# Redesigning a minibinder for an HK97 gp10 family protein

The surface covered by this 77-residue minibinder belongs to an HK97 gp10 family phage protein from Azospirillum. It combines largely hydrophobic helix faces with an exposed strand edge. The binder lays two helices against the target's helices and pairs a strand with that edge.

Target sequence: MKLDLSRLNLDAAARTIINAARAETVAVARDVEQGSRERAPELTSDLVNSHKTQIVASSASGITVAVSVGPVYSDSGDDYSLRMHEGLPGVYNLGPVSRQKNTGIPHHGTGVGLKFLERALLDSGTALARRIAAAIRRNVP

Starting binder: MSKKEKKEKKLKKLEKKLKKDLRKLADEIEKDENRALEIFKYVPPDSVIEDITDEDPLRELQKIFKRSKKLKKKIEK

A model of the two together, with the target as the first chain:
Amino acid sequence: MKLDLSRLNLDAAARTIINAARAETVAVARDVEQGSRERAPELTSDLVNSHKTQIVASSASGITVAVSVGPVYSDSGDDYSLRMHEGLPGVYNLGPVSRQKNTGIPHHGTGVGLKFLERALLDSGTALARRIAAAIRRNVP
Amino acid sequence: MSKKEKKEKKLKKLEKKLKKDLRKLADEIEKDENRALEIFKYVPPDSVIEDITDEDPLRELQKIFKRSKKLKKKIEK
């Protein structure tokens, strides 16, 4: 009997939908990283190059993907990534490279400056629910 | 109606219910977008971290399939 095995193969259907949703979660995290890199002030590229996207928890119940910036150590040993993000005294000034980066980049409404990771999350990360919902709908026959 | 035909009807009904449950879940996820993304800032001396998780929606998805597997086993018994 052909039993509708492709329709009633519940393990395969679950894997397909779960994998599609997980792929959307990773894709959103990478969009957030890219948006943060585009918004990040830079003097030497070190801050931009310190961005990482990593799966930090993975289970049958889902994944957690971390987007991180830093550490970026100054000559004095201070990690200035937090200072550049939050605008602490003595650290925040847009240098010539960052000003050139800001004016020459044809990006969607982004400026180089403070809160670059947070702003990227608010711009790109809020699509997660919609993208997971679409992944589920796409895989319902 | 034969025994085989009764099982096939129950399995088709199960399939229809699964599709309905999955569509309903997708609608609920899209409406509850506030909980699909959690932000935190990890503040060791000088780092910024944001976490993005799909745990809640994927947990609900697994509950739907777990129930469907139980019903399928009962129908086929």

All structures and outcomes here are model predictions, so experiments could tell a different story. Each design mutates the binder and is compared with the working design, the best one so far.

## 1. Positions 8, 52 and 55

The first design has glutamine in place of Glu8, valine in place of Ile52 and tyrosine in place of Glu55. Computed binding is essentially unchanged. The shorter valine loses isoleucine's hold on the target's Ala29, Val32 and Leu121, along with a backbone hydrogen bond to Val65. The loop tyrosine finds target Ala129, while position 8 stays out of contact. Losses and gains may cancel, and the starting binder remains the working design.

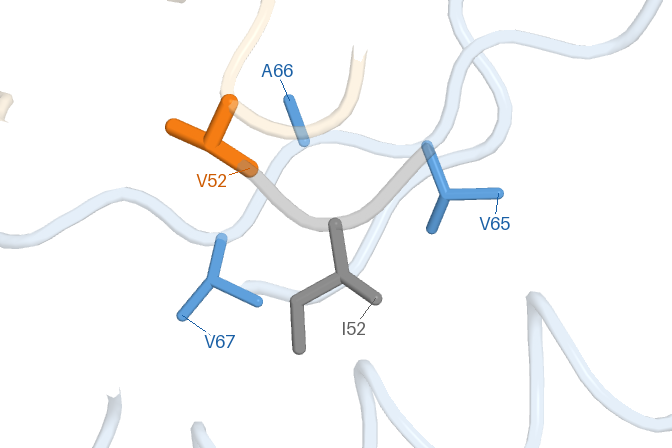
Valine (orange) in place of Ile52 (gray, from the old binder laid onto the new pose), with target Val65, Ala66 and Val67 in blue. The close-ups each come from a single predicted structure, whose polar contacts are dashed; the text counts only contacts that most of the models share.

## 2. Position 54

With phenylalanine in place of Asp54, on the binder's second strand, computed binding holds level. Aspartate hydrogen-bonds to the target's Thr25 and the backbone of Ile63. The ring keeps only the backbone pairing, but nestles among target Ala21, Thr25, Ile63 and Ile132. This looks like an even trade of polar for hydrophobic contact, and it is not kept.

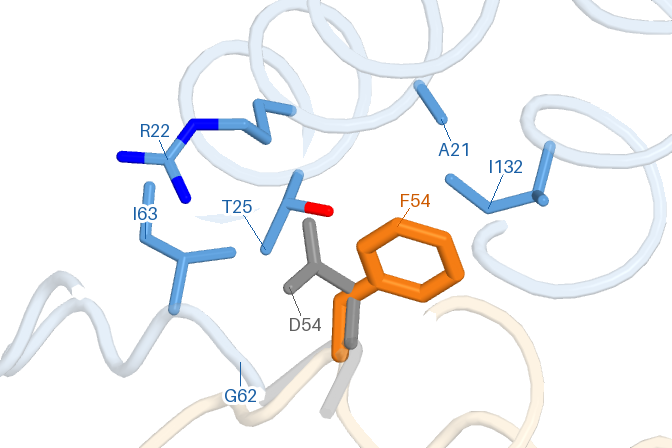
Phenylalanine in place of Asp54, near target Ala21, Thr25, Ile63 and Ile132.

## 3. Position 4

Arginine in place of Lys4 makes no real difference to the score. Both side chains are positive, and neither makes lasting contact with the target from this early point in the first helix. Lysine stays.

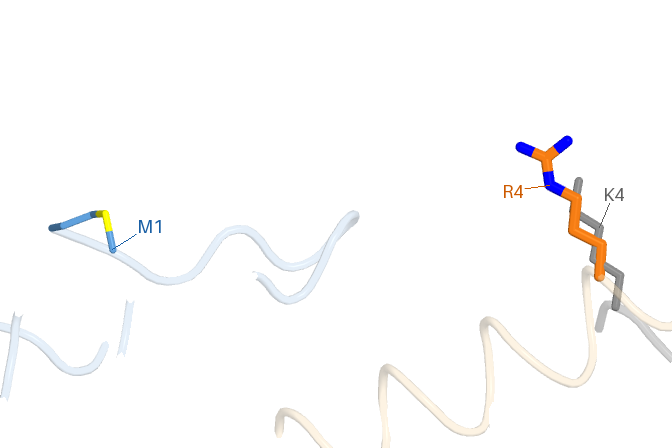
Arginine in place of Lys4, with target Met1.

## 4. Position 36

Leucine in place of Ala36 leaves computed binding about where it was. This loop residue already meets the target's Leu128, and the longer side chain also reaches Ala129. Elsewhere, binder Gln62 loses its packing against target Ala60. With no net gain, the mutation is dropped.

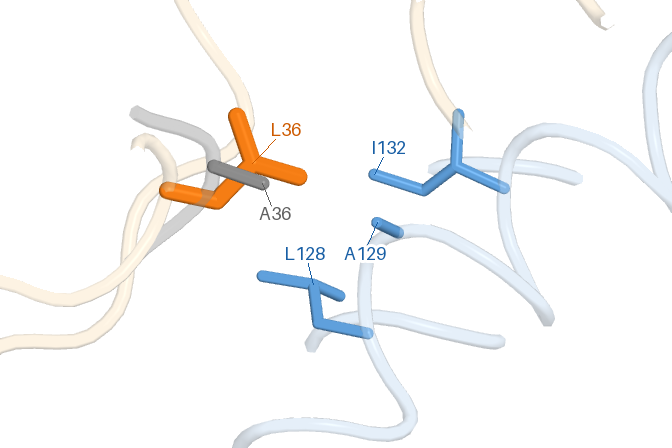
Leucine in place of Ala36, beside target Leu128, Ala129 and Ile132.

## 5. Position 46

Next comes glycine in place of Asp46, in the loop before the second strand. Computed binding goes up. The aspartate sits close to the target's Asp79, pairing two negative charges, whereas glycine only grazes Asp79, Ser81 and Leu82. Relief from repulsion is the likely reason, and this becomes the working design.

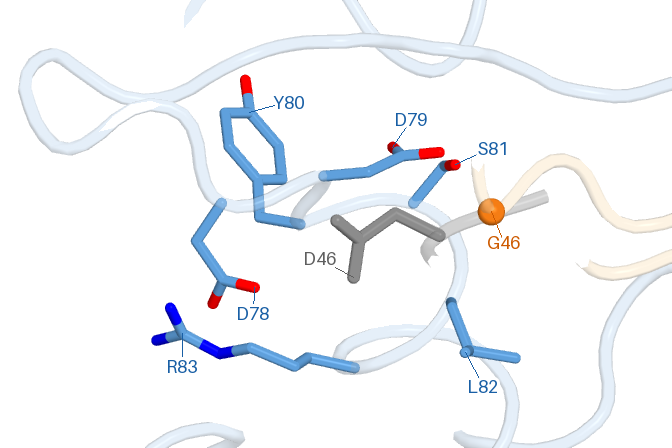
Glycine in place of Asp46, near target Asp79, Ser81 and Leu82.

## 6. Position 75

With valine in place of Ile75, late in the second helix, the design is inferior by the score. Neither residue engages the target, so direct contacts do not explain the drop. Binder Leu11 and Ile39 lose contact with target Leu8 and Leu121, respectively, possibly through a shift in the binder's own packing. Isoleucine stays.

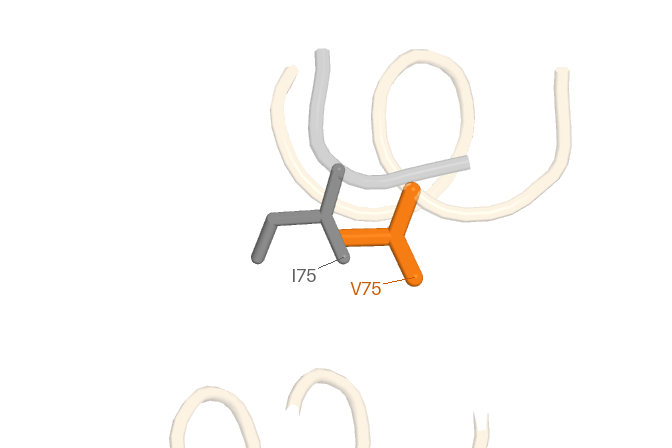
Valine in place of Ile75, with no target residue close enough to draw.

## 7. Position 61

Phenylalanine in place of Leu61 sends computed binding down. From the second helix, leucine rests against the target's Ile17, and the ring touches Ala14 and Ile18 as well. However, binder Leu22 loses its own contact with that isoleucine. The added bulk may crowd a shared hydrophobic patch, and the working design keeps leucine.

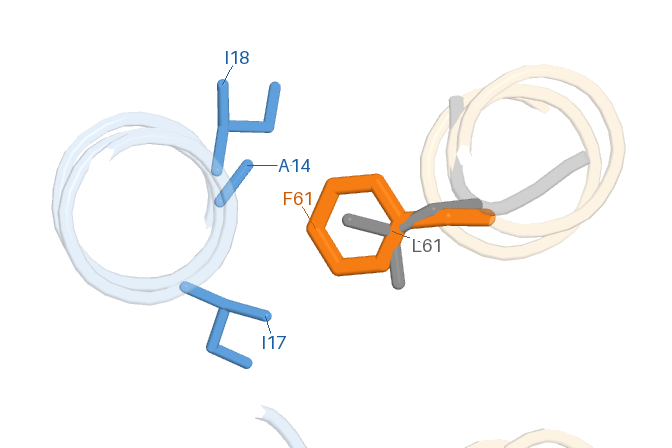
Phenylalanine in place of Leu61, against target Ala14, Ile17 and Ile18.

## 8. Positions 45, 52 and 61

This design combines glutamine in place of Pro45, methionine in place of Ile52 and tryptophan in place of Leu61. Computed binding falls steeply. Glutamine gains a hydrogen bond to the target's Asp79, but methionine loses the packing and backbone pairing that isoleucine provides. Tryptophan reaches target Ala14, Ile17 and Ile18 while binder Leu22 loses Ile17, echoing design 7. The blame cannot be divided, and all three are discarded.

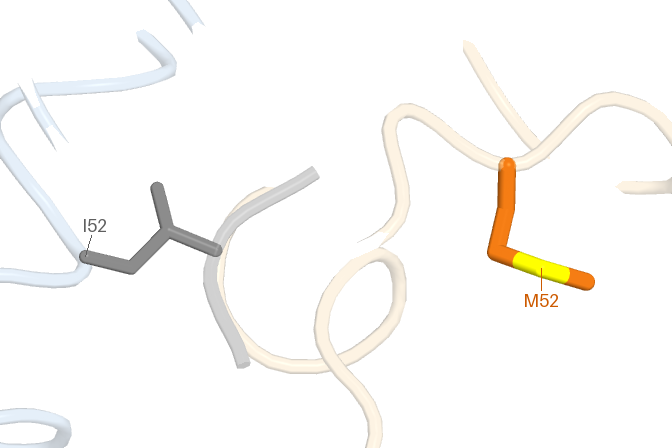
Methionine in place of Ile52, with the old binder laid onto the new pose and no target residue near enough to show.

## 9. Positions 11, 61 and 72

Arginine in place of Leu11, lysine in place of Leu61 and methionine in place of Lys72 give a design far inferior by the score. The model cannot place it reliably, so its contacts are unknown. The two leucines meet the target's Leu8 and Ile17, hydrophobic partners that plausibly suit charged side chains poorly. The replaced lysine also supplies a hydrogen bond to target Leu8's backbone. No single cause is isolated, and nothing carries forward.

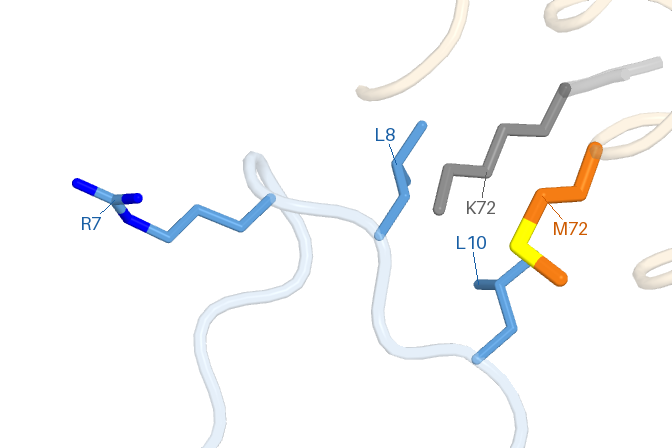
Methionine in place of Lys72, with the variant laid onto the earlier pose near target Arg7, Leu8 and Leu10.

## 10. Position 65

Computed binding goes down with tyrosine in place of Phe65, in the second helix. Both rings lie against the target's Leu10, Ala13, Ala14 and Ile17. The added hydroxyl gains no hydrogen bond to the target and may be costly in such nonpolar surroundings. Binder Leu22 again loses target Ile17. Phenylalanine is retained.

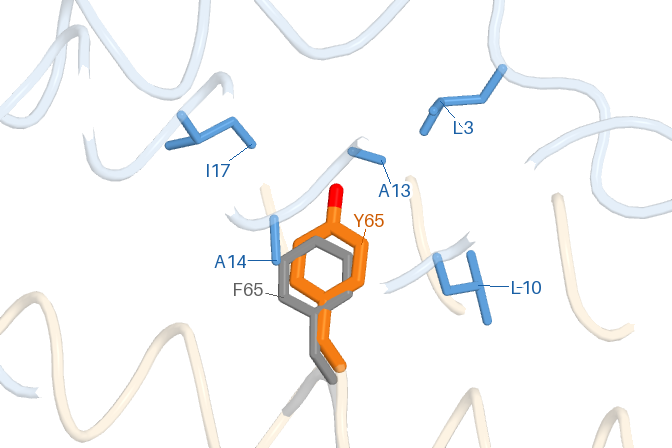
Tyrosine in place of Phe65, against target Leu10, Ala13, Ala14 and Ile17.

## 11. Position 50

Tyrosine in place of Glu50, on the second strand, is superior by the score. Glutamate contacts the target's Leu117 and Leu121 but brings a negative charge near Glu118. Tyrosine keeps both leucine contacts and the backbone pairing with target Val67, and it hydrogen-bonds to Glu118. Turning a repulsion into an attraction probably explains the gain. Tyr50 joins Gly46 in the working design.

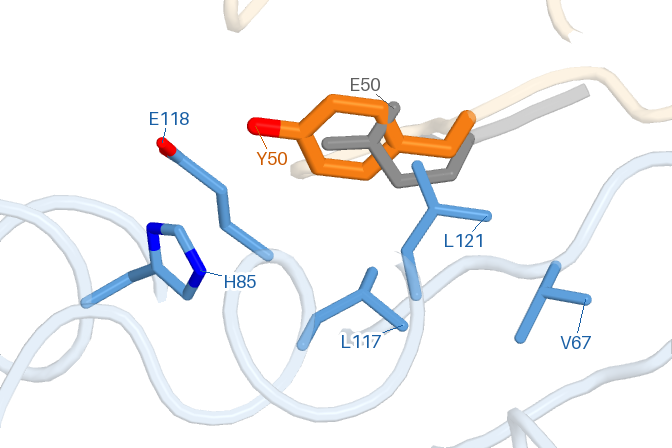
Tyrosine in place of Glu50, among target Val67, Leu117, Glu118 and Leu121.

## 12. Position 15

Aspartate in place of Glu15 leaves computed binding steady. The shorter side chain, on the first helix, no longer reaches the target's Leu5, which suggests that this contact contributes little. The working design is unchanged.

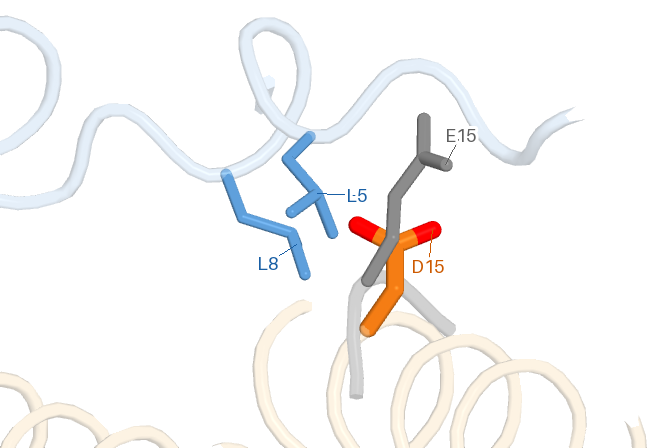
Aspartate in place of Glu15, near target Leu5 and Leu8.

## 13. Position 19

Proline in place of Lys19 also has little effect on the score. It preserves lysine's contacts with the target's Leu5 and Pro141 but gives up Val140. Proline usually disrupts a helix, so this tolerance within the first helix deserves caution. It is not adopted.

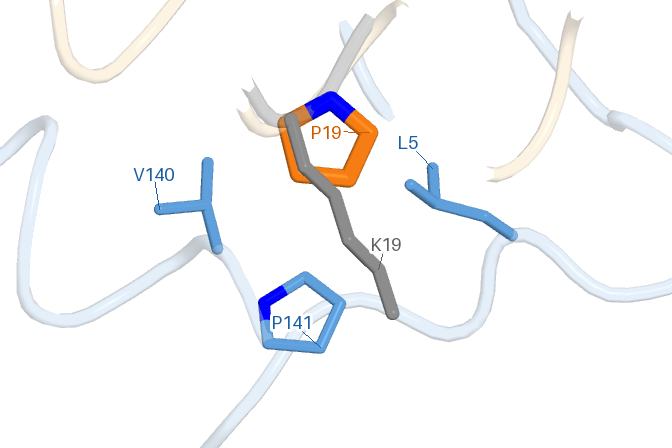
Proline in place of Lys19, near target Leu5, Val140 and Pro141.

## 14. Positions 15, 26 and 72

Here the binder has glycine in place of Glu15, leucine in place of Ala26 and leucine in place of Lys72. Computed binding drops. Glycine only brushes the target's Leu5. Leu72 reaches target Leu5, Ser6, Arg7 and Leu10 but loses the hydrogen bond to Leu8's backbone. Leu26 meets the same target residues as alanine (Ala133, Ile136 and Arg137), while binder Lys19 and Arg23 slip off target Val140. Any of the three could be responsible, and none is kept.

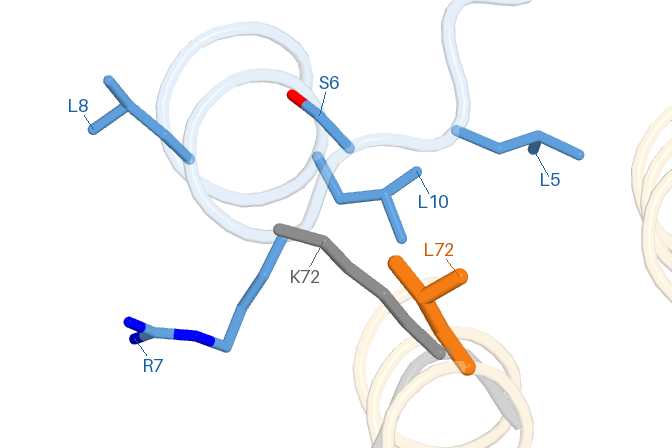
Leucine in place of Lys72, beside target residues Leu5 through Leu8, and Leu10.

## 15. Position 22

With phenylalanine in place of Leu22, computed binding goes down sharply. Leucine reaches from the first helix to the target's Ile17 and Val140. The ring keeps both and adds Leu3, so lost contacts at this position are not the explanation. Binder Leu58 and Leu61 change their contacts, hinting that the ring disturbs a snug core. Leucine remains.

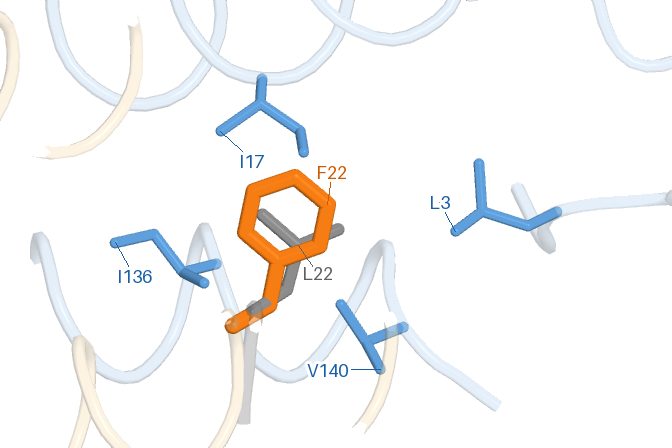
Phenylalanine in place of Leu22, among target Leu3, Ile17, Ile136 and Val140.

## 16. Positions 37, 47 and 56

Isoleucine in place of Leu37, lysine in place of Ser47 and phenylalanine in place of Asp56 arrive together. Computed binding rises. Loop residue 37 moves from the target's Gly125 and Thr126 to the more hydrophobic Leu128 and Ala129. Lysine lies along target Gly70 and Pro71, which serine only skims. Position 56 has no lasting target contact before or after. Closer loop packing may help, though no one mutation can take the credit. All three enter the working design.

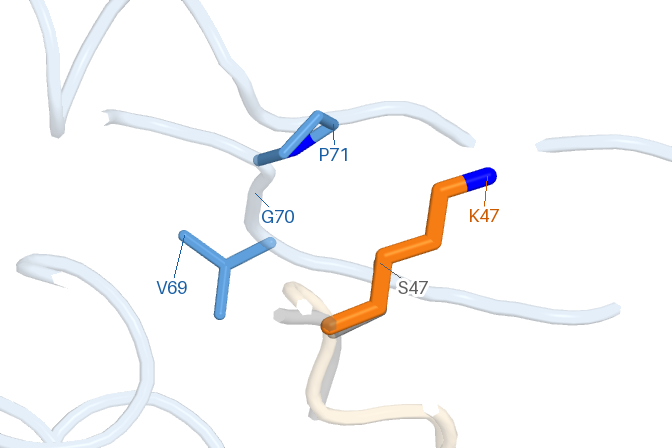
Lysine in place of Ser47, alongside target Val69, Gly70 and Pro71.

## 17. Positions 26, 37 and 49

Leucine in place of Ala26, leucine in place of Ile37 and glutamine in place of Ile49 make the design inferior by the score. Leu37 trades the target's Ala129 for Ile132, and Gln49 keeps target Ser68 while adding Ala66. Leu26 gains no partners, and binder Lys19 and Arg23 lose target Val140, as in design 14. Bulk at position 26 may push the helix away, but it is never tested alone. The set is dropped.

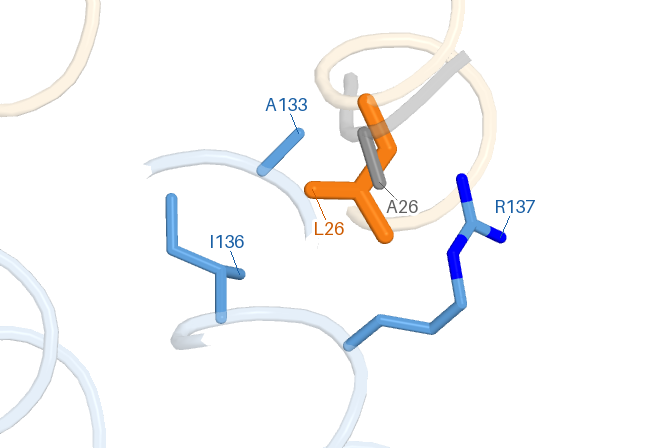
Leucine in place of Ala26, facing target Ala133, Ile136 and Arg137.

## The resulting binder

The best overall is design 16, carrying Ile37, Gly46, Lys47, Tyr50 and Phe56. Its computed binding is far above the starting binder's, and its interface is predicted with confidence.

Final binder: MSKKEKKEKKLKKLEKKLKKDLRKLADEIEKDENRAIEIFKYVPPGKVIYDITDEFPLRELQKIFKRSKKLKKKIEK

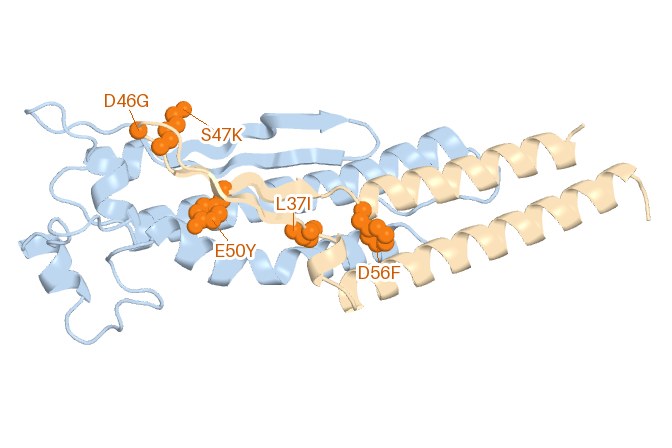
The final complex, with the target pale blue, the binder pale orange and side chains that differ from the start as orange spheres.

## What this target wants

Around the target's Ile17, the predictions favor closely fitted hydrophobic side chains: leucine at binder positions 22 and 61, and phenylalanine at 65. Avoid rings at the first two and an added hydroxyl at the third. Alanine is the safer choice at 26, though that evidence comes from combined mutations. Nearby, binder Asp27 and Glu30 form salt bridges with target Arg137, an untested but persistent feature.

Along the strand edge, binder Val48, Tyr50, Ile52 and Asp54 pair their backbones with the target's, and position 54 tolerates either aspartate or phenylalanine. Ile37 and Lys47 provide loop contacts, supported only as a group with Phe56.

The clearest predicted gains come from keeping acidic side chains away from the target's Asp79 and Glu118. Glycine suits binder position 46, while position 50 favors tyrosine, which can both lie against the target's leucines and donate a hydrogen bond.